Target, an NAD(P)-binding domain-containing protein from Microbacterium: MSPGRVVLVVGASGVLRPAAEILRDRGRVVVGVGRGVHPMPSGVAEVAVDARDAGALRDAIAPLRWVDALVYSGATSEGSLAVLQERTPGRTVHVRTLTDVGSGGRYALSRLQLGRTGDDARPWHSPQEISAAALAVLDDGVDRVLGIVDARRPGS

Starting minibinder, 88 residues: SKKEYTKDEKELEKTLKELKEKVDDGEDFESIKKSLRKIAKLVEKVFKGKKEGKQILISIDELMENGEKEWQYFDIFIEQVLYLMIQN

Co-folded model of the target and the binder:
């Protein structure tokens, strides 16, 4: 298995499931990190670990090699994100939720910041929409915002 | 600084975190629906008179109907309700 084709996807059984499927269909080798509870897409290799636990994640991925990483914030932690960034030679794309707003500045990471749709009838983006945007960031390394992010921070 | 949550807001936050654990651990969908019903009642209190409350209740109805097969939507829902509570 050539590591130049491999993409590690944290959240591949959940929010980033469509991204894992699209990457597989594009000919990438996808290694999905998840809890082992919800099934991975067909043809996606599984690493069953709680990716919020940085030590456990480090141990579980230690024998693996990959080029790029796609990481859903809700499936990971700051410690685990640091582990993934350290080990990923290509792009690490961090998919940030609205509860991440105001944490951290510009980093070596490529970012997708999730926001609101602005549509009262459907206020949240689908996993398909999130995955498509995340893959756009993976493709060119350009940070993106999907939807509307309020300029004001929540009360402090 | 720390947001001063009311009793109902504290219970809503707790119940949302419990829901995340249930989904992540693959609990039976009836248990998940029980949490969703509790969240709906708390949302009516916490977001009384606000359009955000109505939006959340619609999302809960969708999860009640489709969530067993579309489990990936739960985390999206939970994160956004938590965000709306901070803005509230």
């Amino acid at each position: 298995m050539s590591p130049g084709r491999v993409v590690l996807v944290v959240g591949a059984s959940g929010v980033l499931r469509p991204a894992a499927e699209i990457l597989r269909d594009r000919g990438r080798v996808v290694v999905g990190v998840g809890r082992g509870v919800h099934p991975m897409p067909s043809g996606v290799a599984e690493v069953a670990v709680d990716a919020r636990d940085a030590g456990a994640l480090r141990d579980a991925i230690a024998p693996l090699r990959w080029v790029d990483a796609l990481v859903y914030s809700g499936a990971t932690s700051e410690g685990s994100l640091a582990v993934l960034q350290e080990r990923t030679p290509g792009r690490t794309v961090h998919v940030r939720t609205l509860t991440d707003v105001g944490s951290g500045g510009r980093y070596a990471l490529s970012r997708l910041q999730l926001g609101r749709t602005g549509d009262d009838a459907r206020p949240w983006h689908s996993p398909q929409e999130i995955s498509a945007a995340a893959l756009a960031v993976l493709d060119d390394g350009v940070d993106r915002v999907l939807g509307i992010v309020d300029a004001r921070r929540p009360g402090s | 600084s720390k947001k001063e949550y009311t009793k109902d807001e504290k219970e809503l936050e707790k119940t949302l975190k419990e829901l995340k654990e249930k989904v992540d651990d693959g609990e039976d969908f009836e248990s998940i629906k029980k949490s969703l019903r509790k969240i709906a009642k708390l949302v009516e209190k916490v977001f009384k008179g606000k359009k955000e409350g109505k939006q959340i209740l619609i999302s809960i109805d969708e999860l009640m109907e489709n969530g067993e097969k579309e489990w990936q939507y739960f985390d999206i829902f939970i994160e956004q309700v938590l965000y709306l509570m901070i803005q509230n």

The target's site includes a loop carrying Trp124, the neighbouring Pro127 and Ile130, and a polar patch at Tyr72, Thr97 and Thr99. The binder lays its fourth helix across them, while its first and third helices form salt bridges to the target's Arg35 and Asp120.

All structures and binding changes here are computational predictions, not observations. Each candidate is built from and compared with the best design so far, initially the starting sequence. Swapped residues are always the binder's, and their contact partners the target's.

## Candidate 1

Problem: Glu79 hydrogen-bonds to Thr97 and Thr99, and Leu82 grazes Thr99. What do E79Q and L82K do?

Solution: The candidate ranks far lower. Gln79 loses the bond to Thr97, and Lys82 remains peripheral. The threonine hydroxyls may prefer a charged acceptor, though the lysine could also contribute.

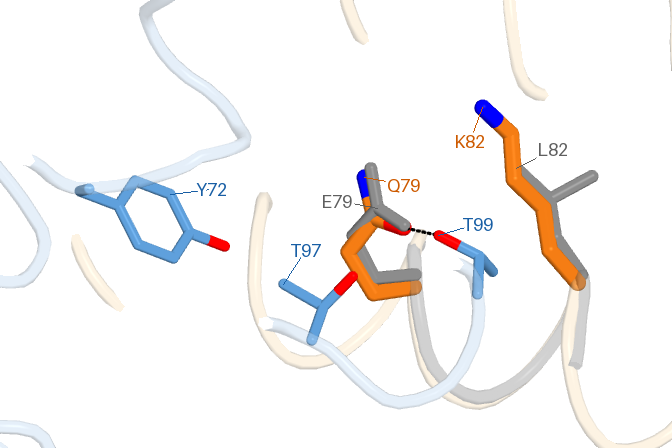
E79Q and L82K near the target's Tyr72, Thr97 and Thr99, with old side chains gray, new ones orange and target residues blue. These views use one predicted model apiece and draw its polar contacts as dashes; the text follows the consensus of the predictions, so the two can differ.

## Candidate 2

Problem: Asp75 hydrogen-bonds to Tyr72, Glu79 bonds to the threonines, and Ile86 rests on Pro154. How do D75P, E79L and I86M fare?

Solution: They bring a large predicted loss. No reliable pose emerges, but removing the acids and putting proline inside a helix are plausible causes.

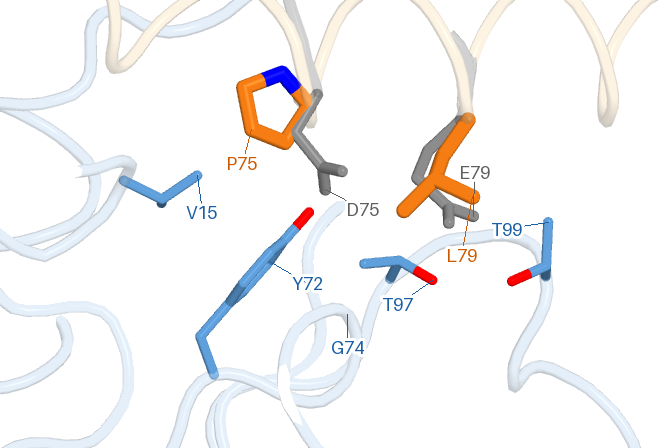
E79L and D75P with the target's Tyr72, Thr97 and Thr99.

## Candidate 3

Problem: Asp75 and Glu79 bond to the polar patch, and Gln80 lies against Trp124. What follows from D75S, E79D and Q80N?

Solution: This candidate ranks lower. Ser75 no longer bonds to Tyr72, Asp79 bonds there instead of to the threonines, and Asn80 still meets Trp124. Shortening all these side chains together may leave the patch poorly satisfied.

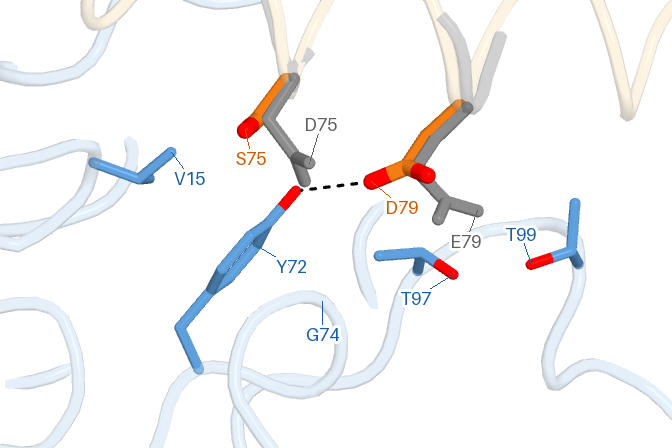
E79D and D75S with the target's Tyr72, Thr97 and Thr99.

## Candidate 4

Problem: Ile76 nestles among Trp124, Pro127 and Ile130, and Gln80 touches Trp124. What is the effect of I76S with Q80F?

Solution: A predicted loss results. Phe80 adds Arg116 and Pro123, but Ser76 retains only Trp124. The lost hydrophobic packing probably outweighs anything the ring offers.

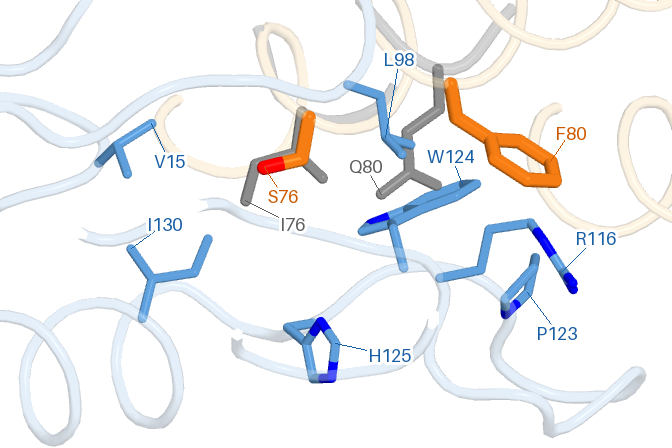
I76S and Q80F among the target's Arg116, Pro123, Trp124 and Ile130.

## Candidate 5

Problem: Lys2, in a loop, has no lasting contact with the target. Does K2M matter?

Solution: The ranking is essentially unchanged, and the swap is not kept. Met2 only brushes Gly155 and Ser156, presumably burying little surface.

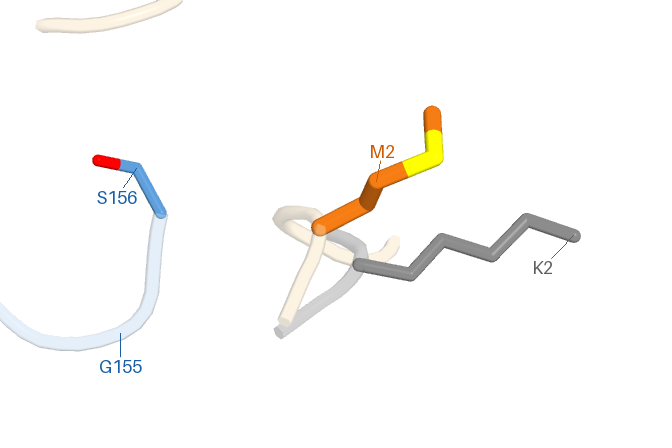
K2M beside the target's Gly155 and Ser156.

## Candidate 6

Problem: Leu82 skims Thr99, and Ile86 sits on Pro154. How does exchanging them, L82I and I86L, turn out?

Solution: The pair ranks lower. Ile82 settles against Thr99, while Leu86 loses steady contact. Shape seems to matter here, since the chemistry is alike.

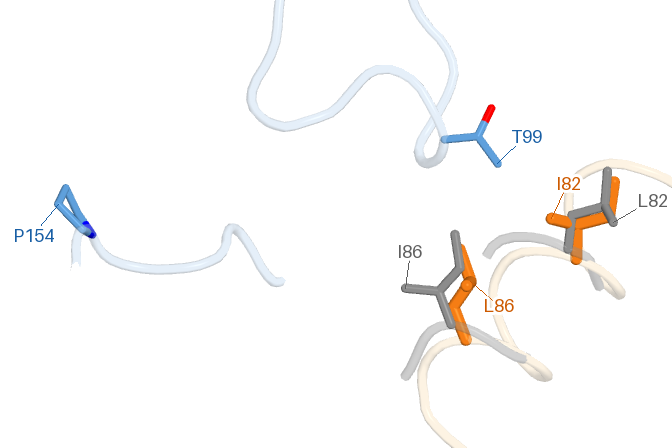
I86L and L82I with the target's Thr99 and Pro154.

## Candidate 7

Problem: Val23 bonds through its backbone to His38, Gly26 grazes Val37, and Gln80 meets Trp124. What comes of V23T, G26V and Q80L?

Solution: The predicted loss is large. The old contacts survive and Leu80 adds Pro123, so contacts do not explain it. Valine may strain a loop that needs glycine's flexibility.

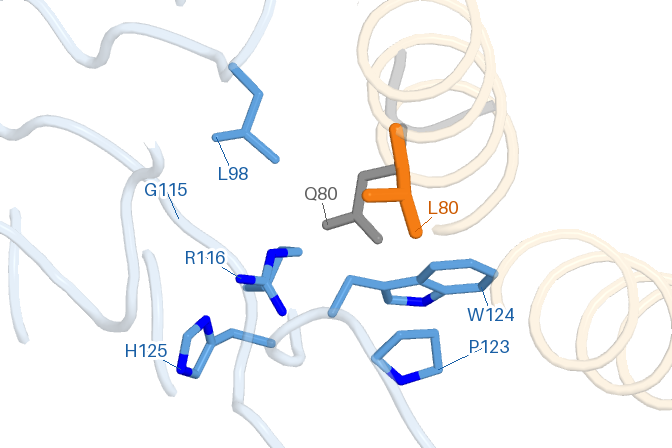
Q80L near the target's Pro123 and Trp124.

## Candidate 8

Problem: Val23 makes its backbone bond to His38, while Tyr83 leans on Leu98 and hydrogen-bonds to Asp150. What about V23I and Y83D?

Solution: The design ranks lower. Ile23 keeps the bond, and Asp83 trades Asp150 for a salt bridge with Arg116. The binder's Trp71 also loses its bond to Ser13. A salt bridge apparently cannot offset these losses.

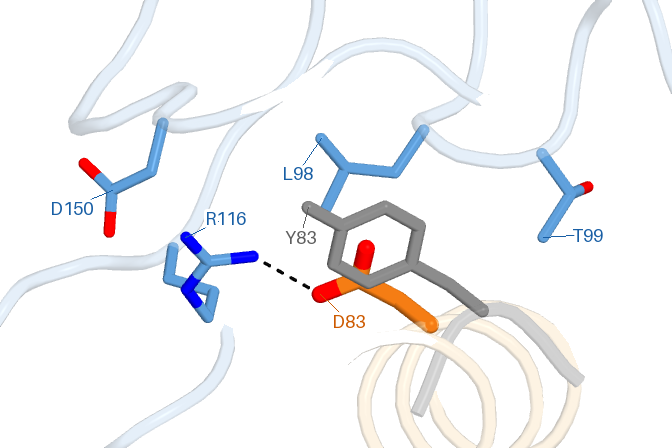
Y83D with the target's Leu98, Arg116 and Asp150.

## Candidate 9

Problem: Ile76 contacts Trp124, Pro127 and Ile130, and Tyr83 spans Leu98 and Asp150. Where do I76P and Y83I rank?

Solution: They rank far lower. Pro76 touches Val15 and Pro127 but gives up Trp124 and Ile130. Ile83 meets Leu98 and Trp124 without bonding to Asp150. Proline probably distorts the helix too.

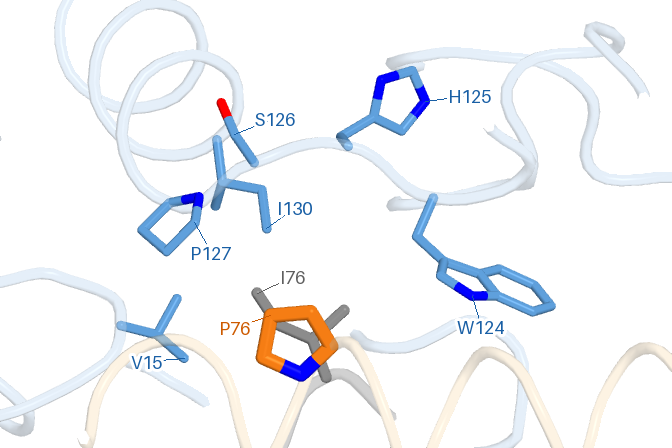
I76P among the target's Val15, Trp124, Pro127 and Ile130.

## Candidate 10

Problem: Ser59 grazes Trp124, Gln80 rests against it, and Ile86 touches Pro154. What do S59V, Q80K and I86V yield?

Solution: The outcome is a large predicted loss. Val59 and Lys80 press on Trp124, while Val86 leaves Pro154 and merely brushes Arg153. Crowding the tryptophan or placing a positive charge near Arg116 could be responsible.

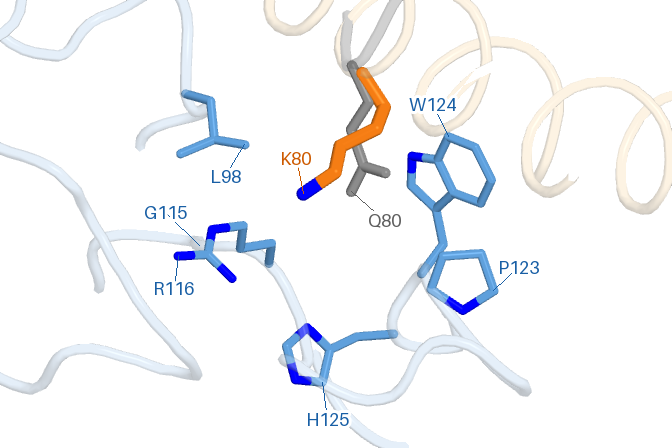
Q80K near the target's Arg116 and Trp124.

## Candidate 11

Problem: Ile56, in the third helix, makes no steady target contact. What does I56F change?

Solution: It ranks lower, although Phe56 reaches Trp124. The new contact does not explain that; perhaps the ring disturbs the binder's own packing.

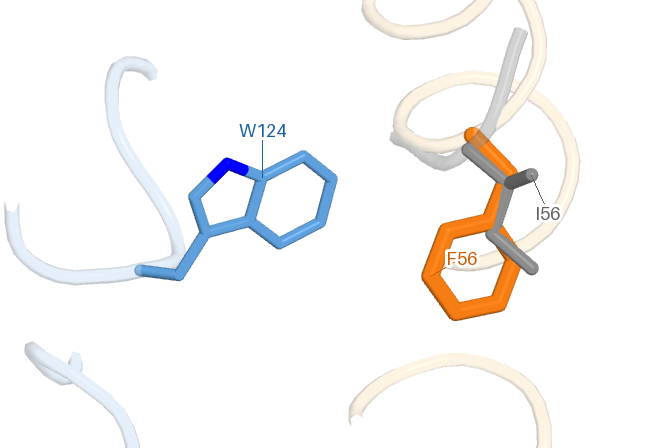
I56F beside the target's Trp124.

## Candidate 12

Problem: Trp71 covers His38 and Pro39 and bonds to Ser13's backbone, while Tyr83 engages Leu98 and Asp150. How do W71P and Y83E perform?

Solution: Together they rank far lower. Pro71 keeps only His38, Glu83 keeps only Leu98, and the binder's Glu79 loses its bond to Thr97. Removing the aromatic rings likely costs both buried surface and hydrogen bonding.

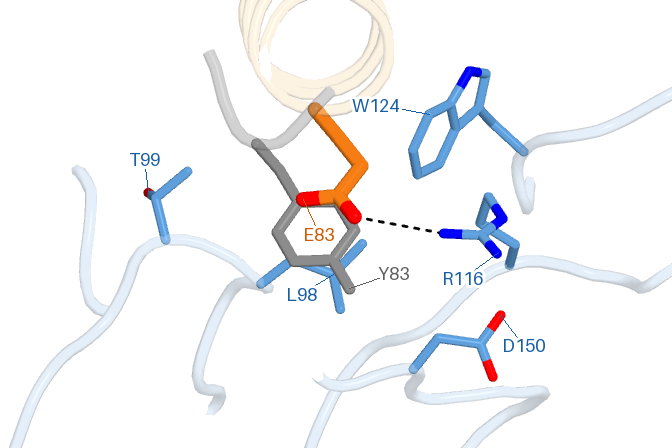
Y83E with the target's Leu98, Arg116 and Asp150.

## Candidate 13

Problem: Trp71 engages Ser13, His38 and Pro39. What does W71N do alone?

Solution: It gives a predicted loss. Asn71 touches only His38. This single swap suggests that the indole matters, both as a broad surface and as a hydrogen-bond donor.

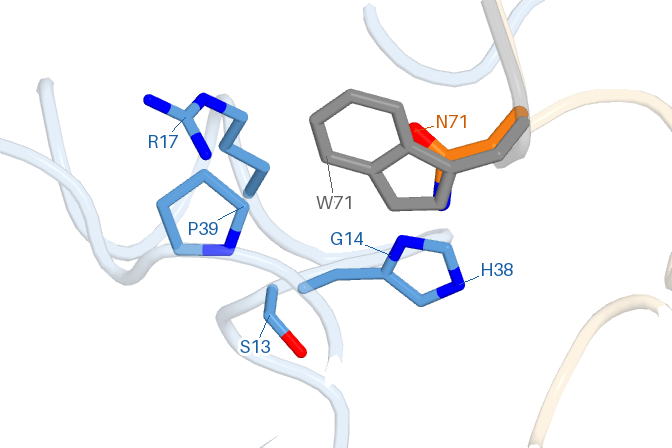
W71N near the target's Ser13, His38 and Pro39.

## Candidate 14

Problem: Ser1 has no stable partner, Asp25 pairs with Arg35, and Ile76 sits among Trp124, Pro127 and Ile130. What happens with S1N, D25W and I76W?

Solution: The candidate ranks far lower, with no dependable pose. Trp25 cannot form the salt bridge, and Trp76 may be too bulky for its niche.

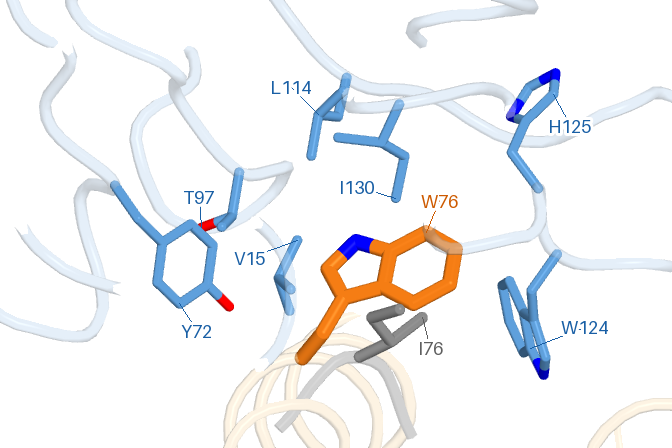
I76W among the target's Val15, Trp124 and Ile130.

## Candidate 15

Problem: Gln72 lies against Gly14 and Pro127. What is the effect of Q72M?

Solution: It ranks higher and becomes the best design so far. Met72 keeps the same partners. Glutamine made no hydrogen bond to the target here, so a nonpolar chain of similar length probably suits this surface better.

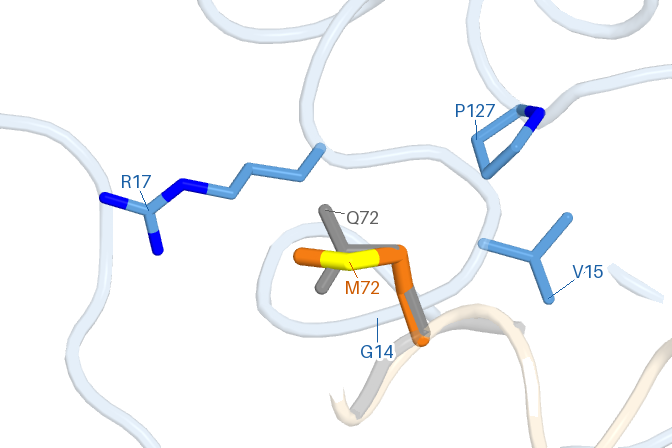
Q72M with the target's Gly14 and Pro127.

## Candidate 16

Problem: Ile58 has no steady target contact, and Gln80 now hydrogen-bonds to Trp124 as well as touching it. How do I58K and Q80Y fare?

Solution: They produce a predicted gain, and both are kept. Lys58 stays off the target, while Tyr80 gives up the bond but spreads across Leu98, Pro123 and Trp124. The binder's Ser59 and Phe77 also settle on Trp124, as its Leu84 lets go. Broader packing is the likely reason, though neither swap is tested alone. The similar Phe80 ranked lower, but came with I76S.

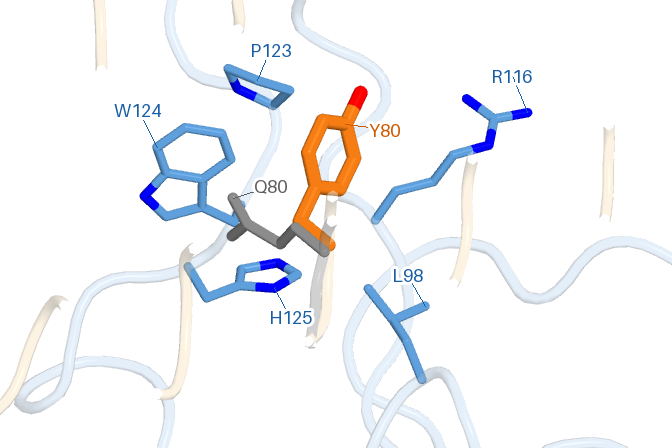
Q80Y among the target's Leu98, Pro123 and Trp124.

## Candidate 17

Problem: Ser59 rests on Trp124, Glu79 bonds to Thr97 and Thr99, including the latter's backbone, and Gln87 grazes Asp150. What follows from S59G, E79D and Q87M?

Solution: The candidate ranks higher, and all three swaps are kept. Gly59 eases off Trp124, and Met87 brushes Asp150 and Arg152. Asp79 preserves the threonine bonds and adds packing and a backbone bond with Leu98. The shorter acid may fit more snugly, but E79D also appeared in lower-ranked candidate 3, so its value may depend on its neighbours.

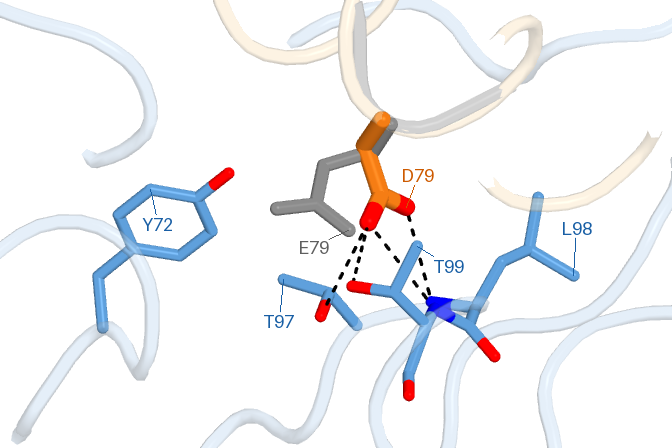
E79D with the target's Thr97, Leu98 and Thr99.

## What the target wants

The best design overall carries I58K, S59G, Q72M, E79D, Q80Y and Q87M. It ranks far higher than the start, with a confidently predicted interface.

Final sequence: SKKEYTKDEKELEKTLKELKEKVDDGEDFESIKKSLRKIAKLVEKVFKGKKEGKQILKGIDELMENGEKEWMYFDIFIDYVLYLMIMN

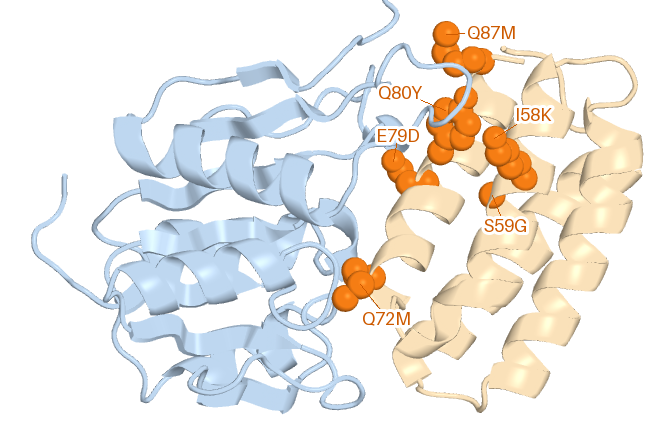
The whole final complex, with the target pale blue, the binder pale orange and side chains that differ from the start as orange spheres.

The predictions favor an interface carried by the binder's fourth helix. Its packing positions suit tryptophan at 71, methionine at 72, isoleucine at 76, and tyrosines at 80 and 83. Its polar positions suit acids: Asp75 for the target's Tyr72, and a carboxylate at 79 for the target's Thr97 and Thr99. Outside that helix, the binder's Asp25 and Lys51 retain salt bridges to the target's Arg35 and Asp120.

The predictions disfavor prolines in the fourth helix, loss of the rings at 71 or 83, neutral residues at 79, much smaller or larger residues at 76, and phenylalanine at 56. Most of these lessons come from combined swaps, so the firmest are those isolated at binder positions 56, 71 and 72.